Biochemist: The target is an integration host factor-like helix-two turn-helix domain-containing protein from an unclassified Streptomyces: MAMPVLTPAQRAEARRKAAAVRKERGELMAALKTGSLPLAALLERDDAVVGRIRLRRLVESLPGIGSVRAERLLAKLDISETRRIQGLGPNQRARLLALSPVRNGNRSGSVSLTGVGSR

The starting nanobody, numbered sequentially like the target, is: QVQLQESGGGLVQAGGSLRLSCTTSGFFPFLPARSWFRQAPGEEREFVGAIRKEGGSTDYADSVKGRFTISRDNAKNTFYLQMNSLKTEDTAVYYCAASFRKSARVDNPNGFKYWGQGTQVTVSS

Modelled complex:
């Protein structure tokens, strides 16, 4: 029985798709690092682009977090630093979010109505 | 903070056209799902159409197919609803919505966390 062989066009398409995933992941991580994309919004992604990111890489990409502080935060999380984001349970995700400083928006992370600007 | 803002609503005669815009707060390149919904007085919010990040594929409610077109401008963090051949039945408040969840059902309002405030479209006979 002959196995199907990918055509050159099929192989090229697979490479393009893989490159696009890597590019998008890099863009997301850069946006996280600059603070332009909040961690909470990033964690709403439910696909492999975000899901396959390892915890260490994510923590190292938090705004203002260098390698020394990242190591301290990872120890505090008590989650394997090689754990992929897709493998985090709800409590672990909450612990991760609690370590990230809230820059603005809803200070508690709640979905409060727009009228809370006076608080 | 994730914010969406609609613009472009107004009054138009039947048979006319309008283009609505939905501008986001800078997360546009990362939004997997973007949809338009509408709500007439006394009715539930109704799916109009959607554009997905991957491939730019579009989907439309049967009531608007062939008349409405969704497009996007990544540089402006904006997606659009071009409405042609408008009918009085198209009168509604139009809302844009977005989700970071790739699995979000684009036609189900409950799948969306981020919404604009709405823009009124009124089609007179």

Structural biologist: Every structure and binding outcome here is a computed prediction, not a measurement.

Biochemist: The first mutant changes the nanobody's proline 32 to leucine, glycine 55 to aspartate and arginine 101 to lysine. What happens?

Structural biologist: Pro32 in CDR1 rests on the target's Arg45, Arg101 in CDR3 forms a salt bridge with its Asp46, and Gly55 in CDR2 has no lasting contact. The mutant comes out ahead in the prediction and becomes the reference, the design we build on. In a shifted pose, Leu32 reaches the target's Asp47 as well as Arg45, while Lys101 lies against Asp46 without the salt bridge. Leucine's reach may help, but no mutation is isolated here.

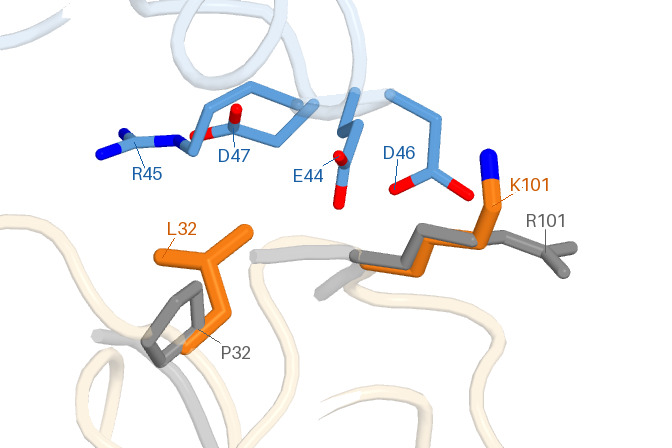
Proline 32 to leucine and arginine 101 to lysine, with old side chains gray, new ones orange and target residues Glu44 to Asp47 blue. Here and below, any dashes link polar atoms that lie close in one sampled model; only those that persist from model to model count as bonds in the text.

Biochemist: What about returning leucine 32 to proline and lysine 101 to arginine?

Structural biologist: Together they cover the target's loop from Arg45 to Asp47. This mutant comes out far behind, with no reliable pose. It still carries Asp55, so the earlier gain probably depends on Leu32, Lys101 or both.

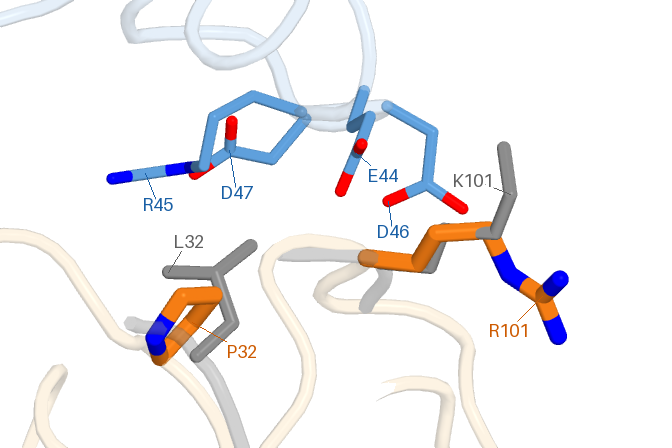
Leucine 32 to proline and lysine 101 to arginine, beside target residues Glu44 to Asp47.

Biochemist: And leucine 32 to isoleucine with lysine 101 to tyrosine?

Structural biologist: Again, Leu32 touches the target's Arg45 and Asp47, and Lys101 its Asp46. The prediction puts this pair far behind. The nanobody cannot be placed with confidence, so I can only suggest that isoleucine's branching near the backbone or tyrosine's bulk fits that loop poorly.

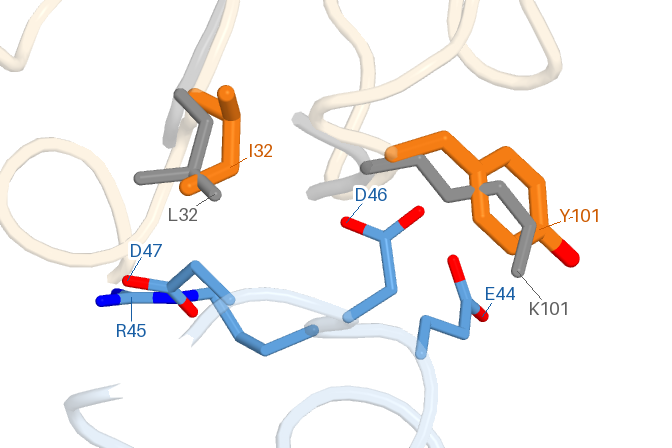
Leucine 32 to isoleucine and lysine 101 to tyrosine, overlaid on the reference pose near target residues Glu44 to Asp47.

Biochemist: How does phenylalanine 27 to tryptophan fare?

Structural biologist: Phe27, in CDR1, only grazes the target's Leu37. The mutant comes out about level, so phenylalanine stays. Trp27 lies against the target's Leu37 and Pro38 and hydrogen-bonds to the Ser36 backbone, but added contacts need not improve predicted binding.

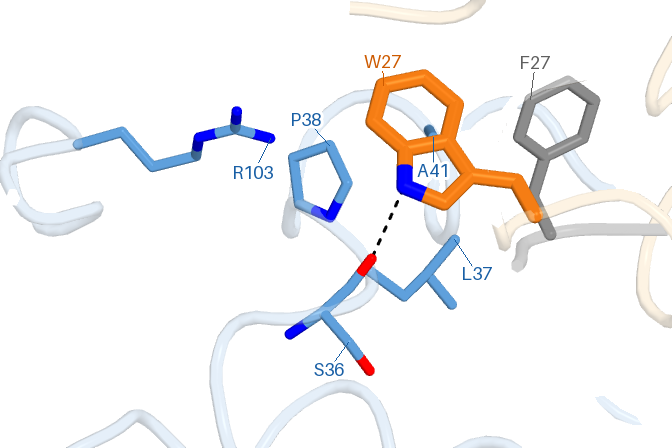
Phenylalanine 27 to tryptophan, with the target's Ser36, Leu37, Pro38 and Ala41.

Biochemist: What does phenylalanine 100 to leucine do?

Structural biologist: Phe100, in CDR3, sits against the target's Leu37, Ala41, Glu44 and Arg45. Leucine comes out ahead in the prediction and joins the reference. It gives up Leu37 but keeps the others. The nanobody's Phe27 now reaches Ala41, and Lys101 hydrogen-bonds to the Glu44 backbone, although Tyr114 stops packing against Glu44. A smaller hydrophobic side chain may let the neighboring loops settle against this target helix.

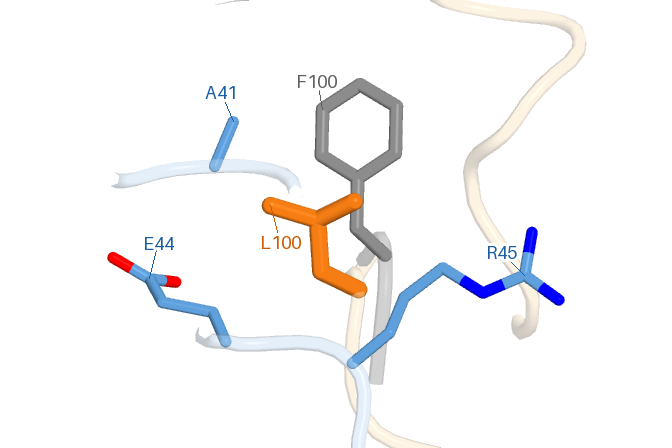
Phenylalanine 100 to leucine by the target's Ala41, Glu44 and Arg45, with the earlier nanobody overlaid on the new pose.

Biochemist: Next, phenylalanine 28 to glycine with arginine 34 to tyrosine?

Structural biologist: Neither CDR1 residue has a stable contact with the target. The pair comes out ahead, and both are carried forward. Gly28 and Tyr34 make no lasting contact either, so the interface does not explain the gain.

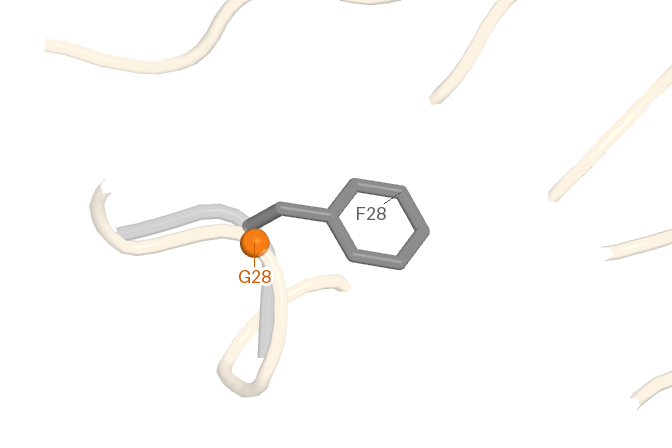
Phenylalanine 28 to glycine, with no target residue near enough to draw.

Biochemist: What of leucine 31 to phenylalanine, lysine 53 to arginine and glycine 111 to aspartate?

Structural biologist: Only Lys53, in CDR2, engages the target, through a salt bridge to Glu24. This mutant comes out ahead in the prediction and becomes the reference. Arg53 keeps the bridge, despite lying near the target's positive Arg45, and the nanobody's Tyr114 packs against Glu44 again. Phe31 and Asp111 have no steady partners. Arginine's broader charged group may suit Glu24, but any of the three could be responsible.

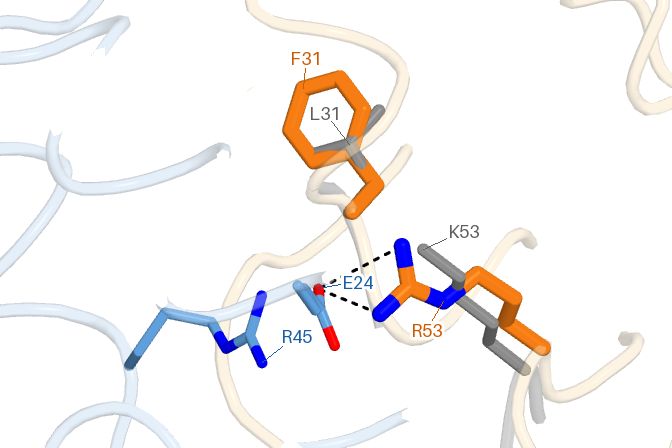
Lysine 53 to arginine and leucine 31 to phenylalanine, with the target's Glu24 and Arg45.

Biochemist: Suppose we now change leucine 100 to phenylalanine?

Structural biologist: Leu100 nestles against the target's Ala41, Glu44 and Arg45. With this single mutation, the design comes out far behind. Phenylalanine touches the same residues, so the contacts offer no explanation; perhaps the rigid ring fits the surface less well.

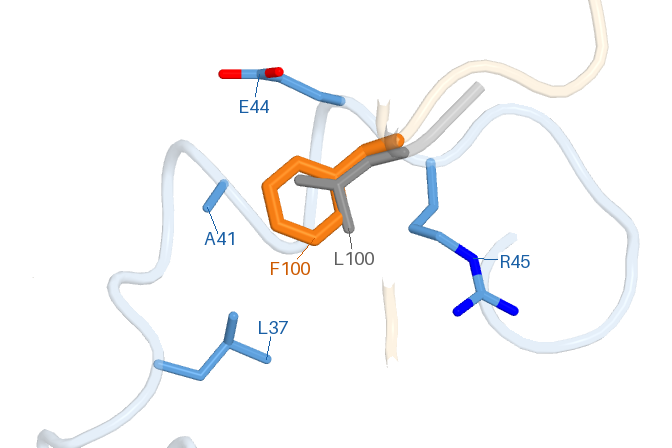
Leucine 100 to phenylalanine, among the target's Leu37, Ala41, Glu44 and Arg45.

Biochemist: And leucine 32 to glutamine, leucine 100 to phenylalanine and alanine 104 to valine together?

Structural biologist: Leu32 meets the target's Arg45 and Asp47, and Leu100 its Ala41, Glu44 and Arg45, while Ala104 in CDR3 has no steady partner. The combination comes out far behind. The pose moves, Gln32 loses Asp47, Phe100 loses Arg45, and Val104 adds no contact. Also gone are the backbone hydrogen bond from the nanobody's Phe30 to Arg45 and the salt bridge from its Arg53 to Glu24. Phe100, costly on its own, is the likeliest cause.

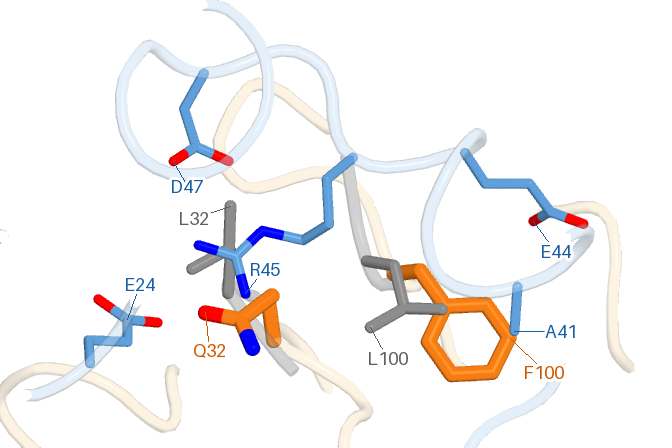
Leucine 100 to phenylalanine and leucine 32 to glutamine, with the target's Glu24, Ala41, Glu44, Arg45 and Asp47.

Biochemist: How about leucine 32 to glutamine, arginine 53 to lysine and lysine 102 to serine?

Structural biologist: On the target, Leu32 touches Arg45 and Asp47, and Arg53 pairs with Glu24. Lys102, in CDR3, leans on Asp47 and makes a backbone hydrogen bond to Asp46. The prediction is essentially a tie, and the reference stands. Gln32 keeps only Arg45, Lys53 retains the salt bridge, and Ser102 preserves the backbone bond while adding a hydrogen bond to Asp46. That may offset the lost packing against Asp47, or each change may matter little.

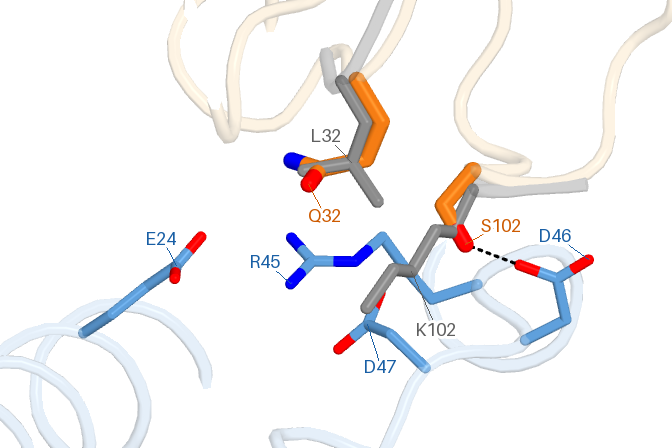
Leucine 32 to glutamine and lysine 102 to serine, with the target's Glu24, Arg45, Asp46 and Asp47.

Biochemist: What follows from phenylalanine 27 to valine, phenylalanine 30 to tyrosine and arginine 53 to asparagine?

Structural biologist: Phe27 covers the target's Leu37, Pro38 and Ala41, Phe30 lies across its Glu27, Leu28, Ala31 and Leu37, and Arg53 pairs with its Glu24. This mutant comes out behind. In an altered pose, Val27 touches only Leu37, Tyr30 loses Glu27 and Leu37, and Asn53 has no stable contact. Both thinner hydrophobic packing and the missing salt bridge could contribute.

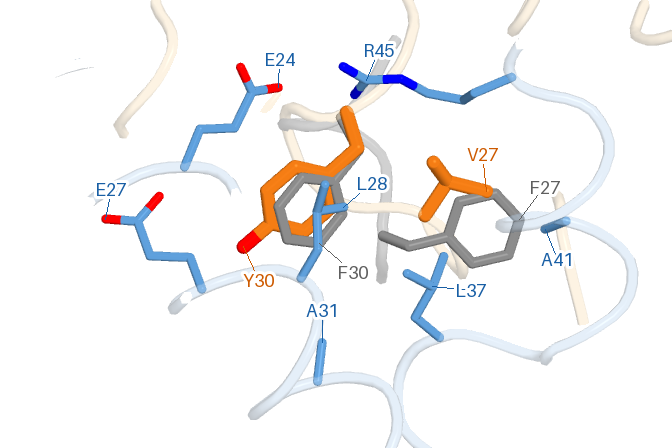
Phenylalanine 30 to tyrosine and phenylalanine 27 to valine, with target residues including Glu27, Leu28, Ala31 and Leu37.

Biochemist: And just leucine 32 to glutamine with leucine 100 to phenylalanine?

Structural biologist: Both leucines touch the target's Arg45, with Leu32 also on Asp47 and Leu100 on Ala41 and Glu44. The pair comes out far behind in the prediction. As the nanobody shifts, Gln32 loses Asp47 and Phe100 loses Arg45. Its Phe30 and Lys101 lose their hydrogen bonds to the target, and a new salt bridge from Lys102 to Asp47 apparently cannot compensate. Suspicion again falls on Phe100.

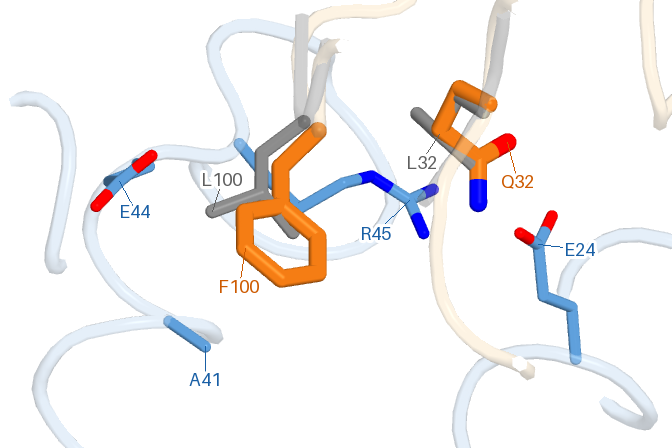
Leucine 100 to phenylalanine and leucine 32 to glutamine near the target's Ala41, Glu44 and Arg45, with the reference overlaid on the new pose.

Biochemist: What about phenylalanine 30 to aspartate, leucine 100 to histidine and serine 103 to asparagine?

Structural biologist: Phe30 covers the target's patch around Leu28, Leu100 sits by its Ala41, and Ser103 in CDR3 holds its Asp46 through backbone and side-chain hydrogen bonds. This one comes out far behind, without a dependable pose. Putting charged or polar groups against nonpolar surface is plausibly costly, though the three effects cannot be separated.

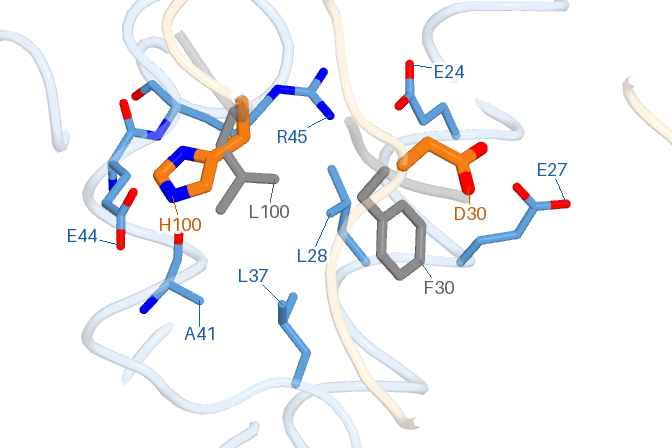
Phenylalanine 30 to aspartate and leucine 100 to histidine, overlaid on the reference pose near the target's Leu28, Leu37, Ala41 and Arg45.

Biochemist: How does leucine 100 to tryptophan compare?

Structural biologist: Leucine's partners are still the target's Ala41, Glu44 and Arg45. Tryptophan comes out far behind. It keeps those and adds Leu37, but the nanobody's Phe30 loses Ala31 and Leu37, and Tyr114 no longer packs against Glu44. A large ring here seems to crowd its neighbors.

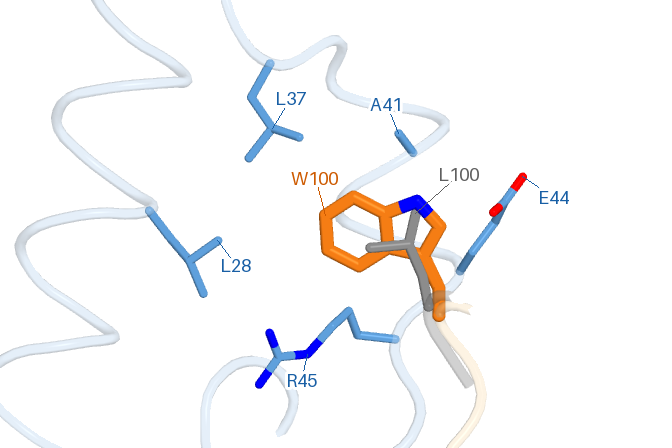
Leucine 100 to tryptophan, with the target's Leu28, Leu37, Ala41, Glu44 and Arg45.

Biochemist: And arginine 53 to tyrosine, serine 103 to glycine and tyrosine 114 to proline?

Structural biologist: Each engages an acidic target residue: Arg53 pairs with Glu24, while Ser103 and Tyr114 in CDR3 hydrogen-bond to Asp46 and Glu44, respectively. The prediction leaves this mutant far behind, and no trustworthy pose emerges. Losing those polar side chains is a likely reason, and glycine and proline could also reshape CDR3.

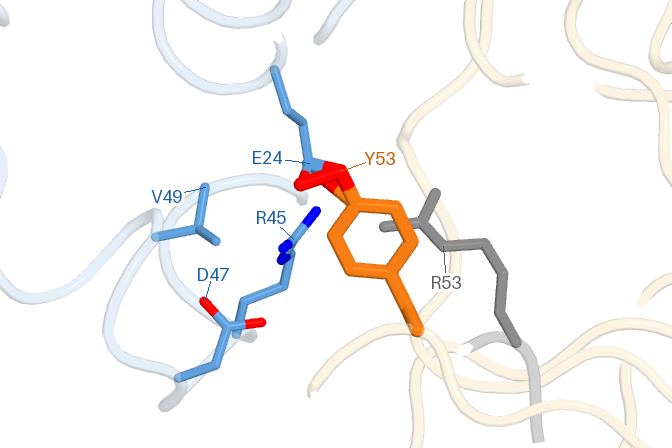
Arginine 53 to tyrosine, with the target's Glu24, Arg45, Asp47 and Val49.

Biochemist: What happens with lysine 101 to arginine and asparagine 108 to aspartate?

Structural biologist: Lys101 bonds to the target's Glu44 backbone and rests on Asp46, while Asn108 in CDR3 has no lasting contact. The mutant comes out roughly even, leaving the reference unchanged. Arg101 only brushes Glu44 and Asp46, and Asp108 finds no steady partner. Arginine thus seems tolerated, hinting that position 32 matters more in the first mutant.

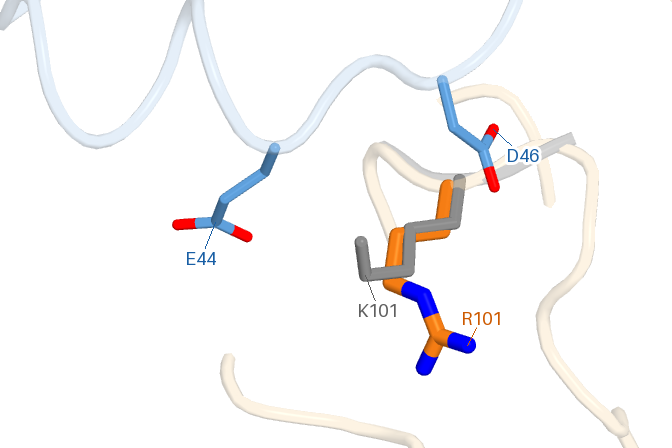
Lysine 101 to arginine, beside the target's Glu44 and Asp46.

Biochemist: Which design is best overall?

Structural biologist: The seventh mutant, which carries Gly28, Phe31, Leu32, Tyr34, Arg53, Asp55, Leu100, Lys101 and Asp111. It comes out far ahead of the start in the prediction, with a confidently modelled interface. Its sequence is: QVQLQESGGGLVQAGGSLRLSCTTSGFGPFFLAYSWFRQAPGEEREFVGAIRREDGSTDYADSVKGRFTISRDNAKNTFYLQMNSLKTEDTAVYYCAASLKKSARVDNPNDFKYWGQGTQVTVSS

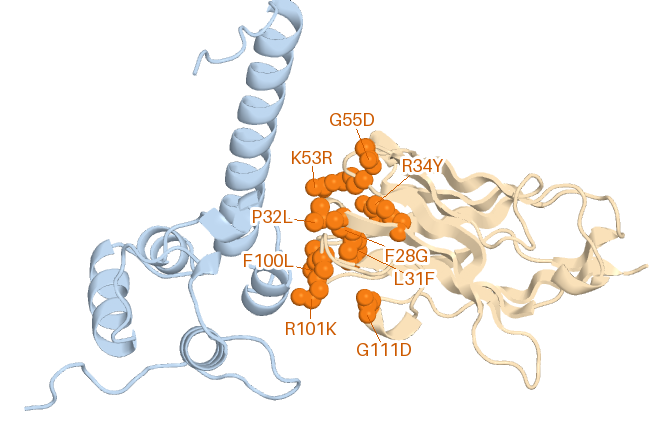
The final complex, with the target pale blue, the nanobody pale orange and side chains that differ from the start as orange spheres.

Biochemist: So what does this target want from a binder?

Structural biologist: The predictions favor well-fitted hydrophobic packing, flanked by polar partners for the target's acidic residues. The clearest preference is leucine at nanobody position 100, against the target's Ala41, Glu44 and Arg45. In CDR1, they favor Phe30 over the target's Leu28 and Ala31, with phenylalanine or tryptophan at 27 near its Leu37. Leu32 suits the target's Arg45 and Asp47, though glutamine is tolerated in one combination.

Around that core, the favored design offers a positive side chain at 53 to the target's Glu24, and a Lys113 salt bridge and Tyr114 hydrogen bond to its Glu44. Ser103 and the backbone at 102 hold its Asp46, beside lysine or arginine at 101. Above all, the predictions argue against aromatic rings at 100. Less certainly, because those mutations come in groups, they disfavor proline or isoleucine at 32, tyrosine at 101, aspartate at 30, and removing the partners of the target's acidic residues.